Engineer: The target is DNA polymerase III subunit chi from Alteromonadaceae: MPQVIFYQLTSSDNGVAGRASEVIASAFANKQKISVLCDTQAQAEEVDELLWQLPADRFVPHNLFGEGPQSGTPVEICWRPEQVARRQMVVNVGSGMVPSPNQHRQIIDFVPVDENAKQAARVRYKNYQQAGCNMQFKSA

The starting binder is a nanobody: QLQLVESGGGLVQAGGSMRLSCAASRNIADFRVGWHRQAPGKQRELVAKIFETITSYADSVKGRFTISRDNTKNTVYLQMNSLKVEDTAVYYCAAIDYERLAGYWGQGTQVTVSS

The two are predicted to dock like this:
């Protein structure tokens, strides 16, 4: 029964990808293996670039799906649902629900500032809840 | 400690060619190495990368840019052909040591493409 945590973003965040990079860095520090799910390859490449730069004082090892060592790195960035490995944590920067949420221990999701994106996040929240996930909401 | 030093940048006319070099202070044969660029007012973007025999390129440079490495010289190259004004940027070399889980950046080299 996975835990799903929604983080509410504010105008002071650097968007979903910026906030996600902070959560990813924290999870890596706690020795977790992470999949990041994006909507497009371009979005995945944005996350890849952010993880080269953030946090400023250390490097988070990461790879785009299809690149990196055979066993992968602690952070693997995906842009298609079928690319998501069975890892304990998935960080969802995309607009759709993480598929088969019961394959993961934790799912991290976001509530963006944009009103249309907030509505999409509300739909994801309800879908996770209907799937029997343990829901948690964290404000900024 | 690993140091990366980029060289080979400068001014070039559109349609021209240029080769950038990323010299490493020690062996990087097992590292993932990438070239990134940042144009004025834009976010930094990955341009090309190499790990083992696998290479990958941004769509905007496919067919024009080639990444390669010479492990005897601890150097990674970016061959840039058919240059466009929109290729103007500071180009950075970056490397990941997957064994030590460490990443490294160079200080960058300016590439300016004039029309």

Analyst: Every structure and binding outcome here is predicted from modelled complexes, not measured.

Engineer: Numbering sequentially along each chain, binder Y98 in CDR3 rests against target G68, P69 and T73. With Y98->W, would the binder hold on more firmly?

Analyst: No, less firmly, by prediction. The variant has no reliable pose, so its contacts are unknown, but the larger ring may fit this target loop poorly.

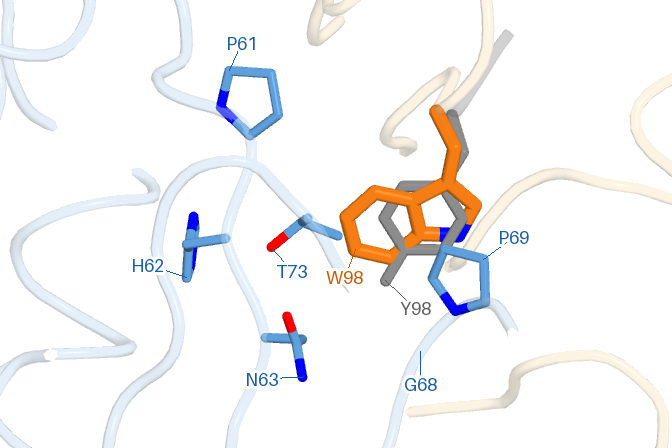
Binder Y98->W is shown near target G68, P69 and T73, with the old side chain gray, the new one orange and target residues blue. The close-ups each come from a single predicted structure, whose polar contacts are dashed; only those that persist from model to model count as bonds in the text.

Engineer: Binder L101, also in CDR3, touches target P61. Do Y98->R and L101->R together make a better binder?

Analyst: No, a worse one is predicted, with its placement uncertain. Two positive charges probably suit this proline-rich surface poorly, though neither swap can be blamed alone.

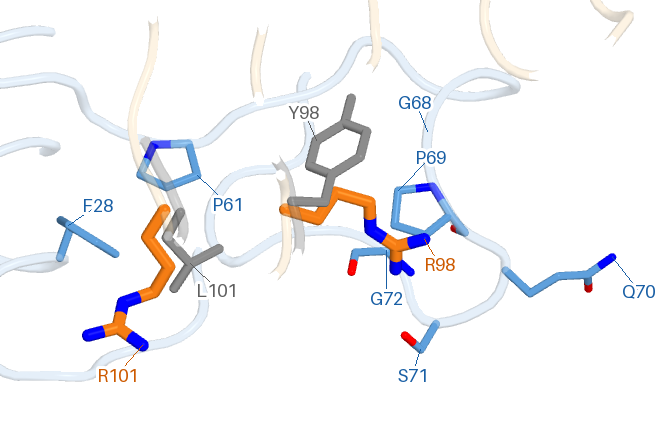
Binder Y98->R and L101->R are laid onto the parent's pose near target F28, P61 and P69.

Engineer: Does Y98->Q, replacing the ring beside target P69, enhance binding?

Analyst: No, it reduces predicted binding, and no dependable pose emerges. Glutamine can hydrogen-bond, but may miss the flat aromatic face that tyrosine offers a proline.

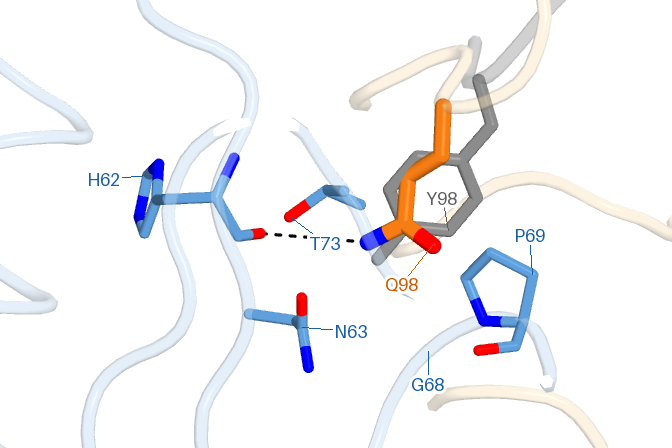
Binder Y98->Q is shown with target H62, G68, P69 and T73.

Engineer: Binder F51 in CDR2 shares target G68 and P69 with Y98. What happens with F51->M plus Y98->L?

Analyst: Predicted binding decreases, so the starting design remains the parent sequence. The pose is unresolved, but both replacements are hydrophobic, suggesting that this loop needs shape as well as greasiness.

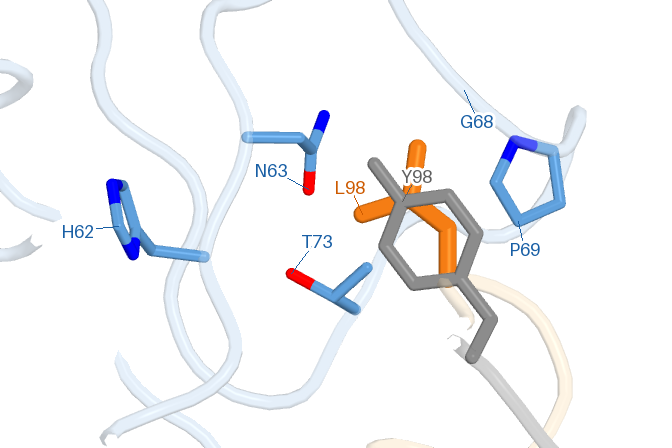
Binder Y98->L is shown beside target G68, P69 and T73.

Engineer: In CDR3, binder E99 has no lasting target contact, and G103 only grazes target F59. What do E99->D and G103->L do to the interaction?

Analyst: They tighten it greatly in the prediction, and both enter the parent sequence. D99 still makes no stable contact, while L103 lies against target W52 and F59. Binder R32 gains a salt bridge to target E67, R44 a backbone hydrogen bond to target Q53, and L46 contact with target E49. Binder H36 loses its hydrogen bond to E49, and I96 its contact with F59. Leucine covering two aromatic rings is the likeliest explanation, though the swaps aren't separated.

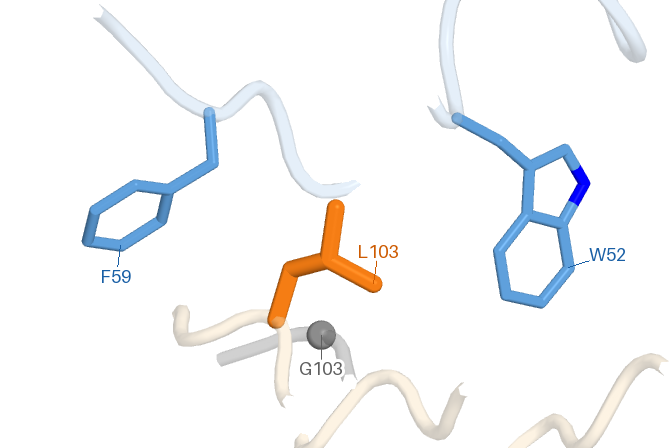
Binder G103->L is shown with target W52 and F59.

Engineer: Binder A94, at the base of CDR3, touches target W52. Would A94->F give a firmer hold?

Analyst: No, a far weaker one is predicted, without a trustworthy pose. Alanine probably fills a space too tight for a phenyl ring.

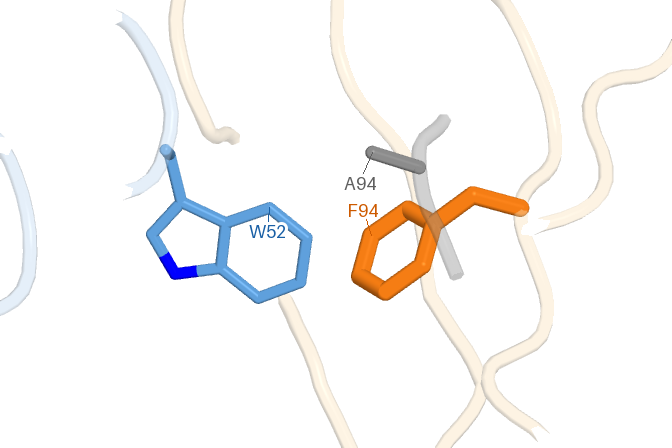
Binder A94->F is shown beside target W52.

Engineer: Binder S56 in CDR2 brushes target E45 and E67. Y98 now touches target H62, P69 and T73 and hydrogen-bonds to the H62 backbone. Do S56->Y and Y98->G improve the binder?

Analyst: No, it is predicted to be far worse, and can't be placed reliably. Glycine removes both ring and hydroxyl, a plausible cause, although Y56 may also contribute.

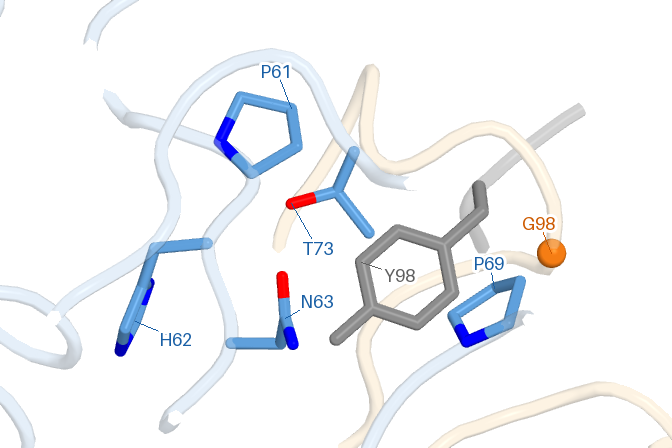
Binder Y98->G is laid onto the parent's pose near target H62, P69 and T73.

Engineer: Binder L101 now sits against target F28, P61 and P74. Does L101->V enhance binding?

Analyst: Yes, it enhances predicted binding and joins the parent sequence. V101 keeps F28 and P61 and trades P74 for F59. Binder I96 likewise exchanges target P61 for F59, L46 reaches target W52, and S56 hydrogen-bonds to target E67, though K49 loses a salt bridge to target E45. The shorter hydrophobic side chain may let its neighbours settle closer.

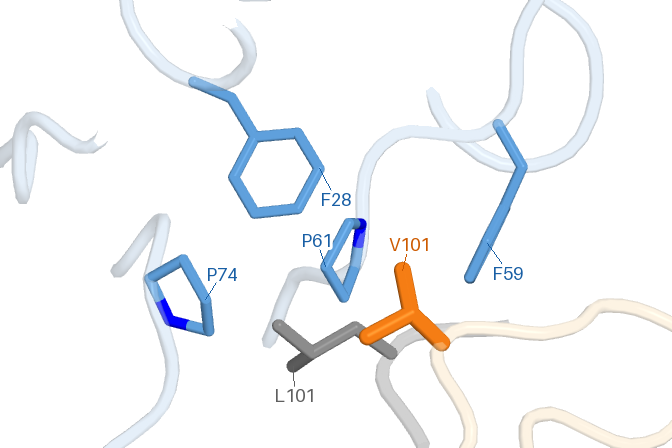
Binder L101->V is shown among target F28, F59, P61 and P74.

Engineer: Here binder Y98 touches target P61, H62, P69 and T73, still bonding to the H62 backbone. What happens with Y98->W on this parent sequence?

Analyst: Predicted binding decreases sharply. Tryptophan keeps those neighbours and adds target N63, but the hydrogen bond disappears. Binder L46 also loses target W52, and S56 its bond to target E67. Extra surface apparently can't replace tyrosine's fit and hydroxyl.

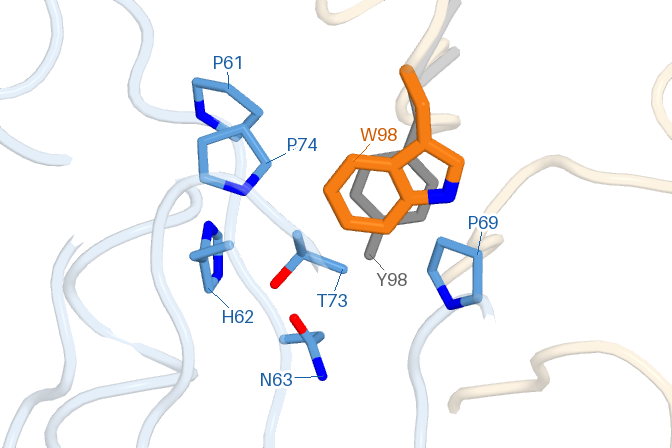
Binder Y98->W is shown with target P61, H62, N63, P69 and T73.

Engineer: Binder R32 in CDR1 forms salt bridges with target D48 and E67 and leans on W52. Binder I54 in CDR2 also touches E67. What do R32->V and I54->H do?

Analyst: They loosen the modelled interaction greatly, leaving the pose uncertain. Losing a positive charge facing acidic residues is a likely reason, but histidine's share is unknown.

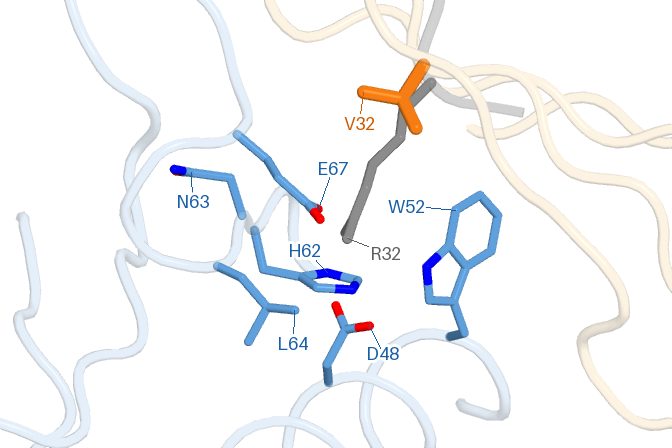
Binder R32->V is shown near target D48, W52 and E67.

Engineer: Binder A94 touches target W52, and L103 covers W52 and F59. Would A94->Y with L103->F hold the target more firmly?

Analyst: No, far less firmly, the prediction says. There is no credible pose to inspect, but two added rings may overcrowd the space around W52.

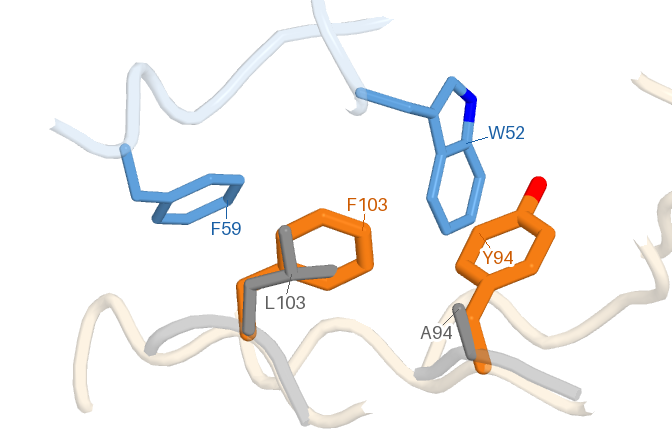
Binder A94->Y and L103->F are laid onto the parent's pose beside target W52 and F59.

Engineer: Does A94->F alone, at that same W52 contact, make a better binder now that V101 is present?

Analyst: No, again a far worse one is predicted, with no settled pose. Both aromatic replacements are consistent with a shortage of room at position 94.

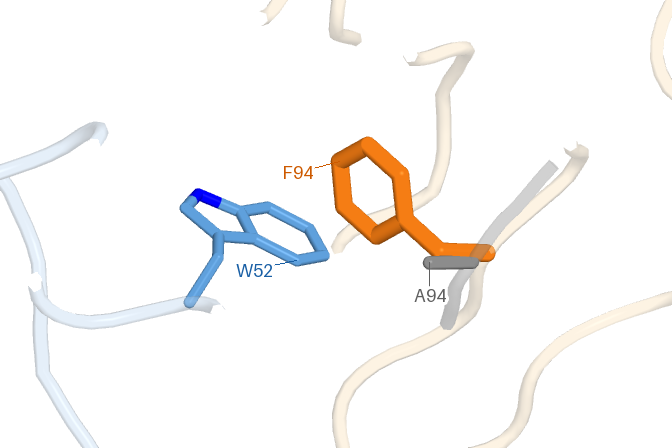
Binder A94->F is laid onto the parent's pose next to target W52.

Engineer: Binder R32 pairs with target D48 and E67 and touches W52. Does R32->L by itself enhance binding?

Analyst: No, it greatly reduces predicted binding. Leucine still touches W52, but both salt bridges vanish, suggesting that hydrophobic contact can't substitute for arginine's charged, hydrogen-bonding tip.

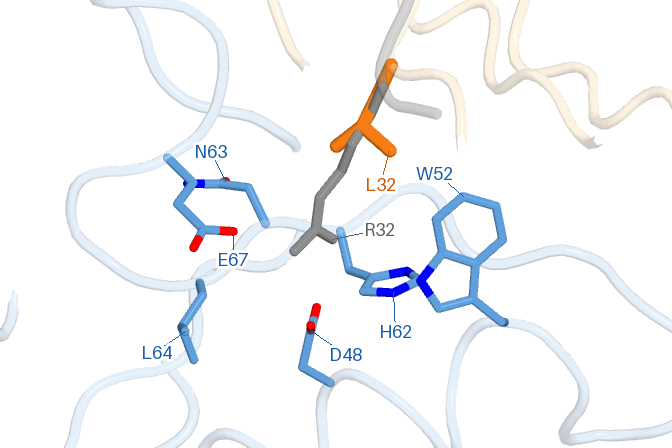
Binder R32->L is shown with target D48, W52 and E67.

Engineer: In CDR2, binder K49 forms salt bridges with target D48 and E67, and S56 hydrogen-bonds to E67. What happens with K49->N and S56->R?

Analyst: Predicted binding increases, and the parent sequence takes both. N49 only skims target W52, while R56 lies along target E45, L64 and E67, forming salt bridges with both glutamates. Binder R32 loses its D48 bridge but gains a hydrogen bond to the E67 backbone, and Y98 loses its packing against target H62. Positive charge may be better placed at 56, though neither swap is assessed alone.

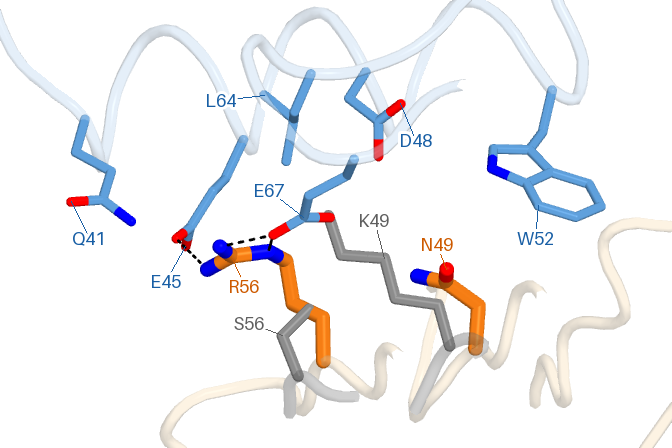
Binder K49->N and S56->R are shown with target E45, D48, W52, L64 and E67.

Engineer: Binder I54 rests on target E67. What does I54->E do to the interaction?

Analyst: Nothing notable; the predicted interaction holds, and I54 stays. E54 still touches E67 and hydrogen-bonds to the target G68 backbone, but brings like charges together. Binder R32 and Y98 lose their hydrogen bonds to the target backbone, and Y98 loses target P61. The contacts don't fully explain why this costs so little.

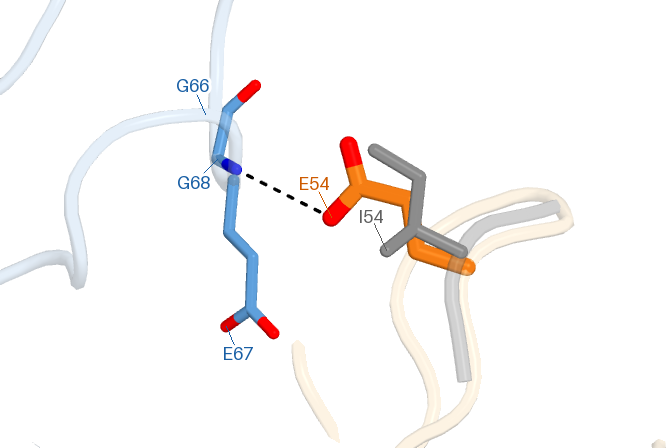
Binder I54->E is shown beside target G66, E67 and G68.

Engineer: Which design is best overall?

Analyst: The one carrying K49->N, S56->R, E99->D, L101->V and G103->L. It has a confidently modelled interface and is predicted to bind far better than the start: QLQLVESGGGLVQAGGSMRLSCAASRNIADFRVGWHRQAPGKQRELVANIFETITRYADSVKGRFTISRDNTKNTVYLQMNSLKVEDTAVYYCAAIDYDRVALYWGQGTQVTVSS

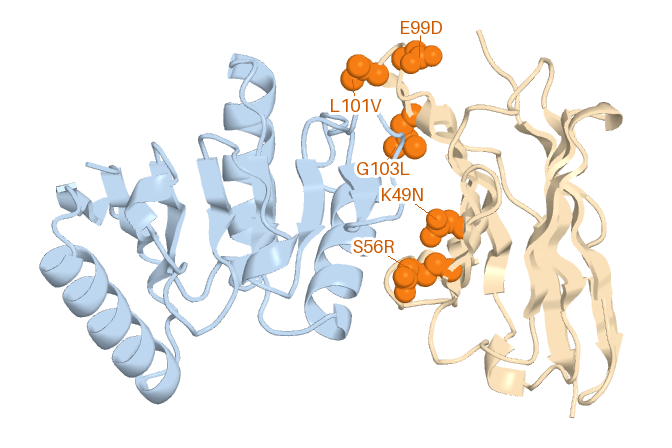
The final complex is shown with the target pale blue, the binder pale orange and side chains that differ from the start as orange spheres.

Engineer: What does this target want from a binder?

Analyst: The predictions favor aliphatic side chains of the right size over target W52, F59, P61 and F28: binder A94, I96, V101 and L103. They favor tyrosine at binder 98, lying against target P69 and T73 and bonding to the H62 backbone, with binder F51 alongside on G68 and P69. Facing acidic target E45 and E67, they favor arginines at binder 32 and 56. The support for R56 and L103 comes only from paired swaps.

They disfavor aromatic bulk at binder 94, a purely hydrophobic residue at 32, and every replacement tried for Y98, even the larger tryptophan.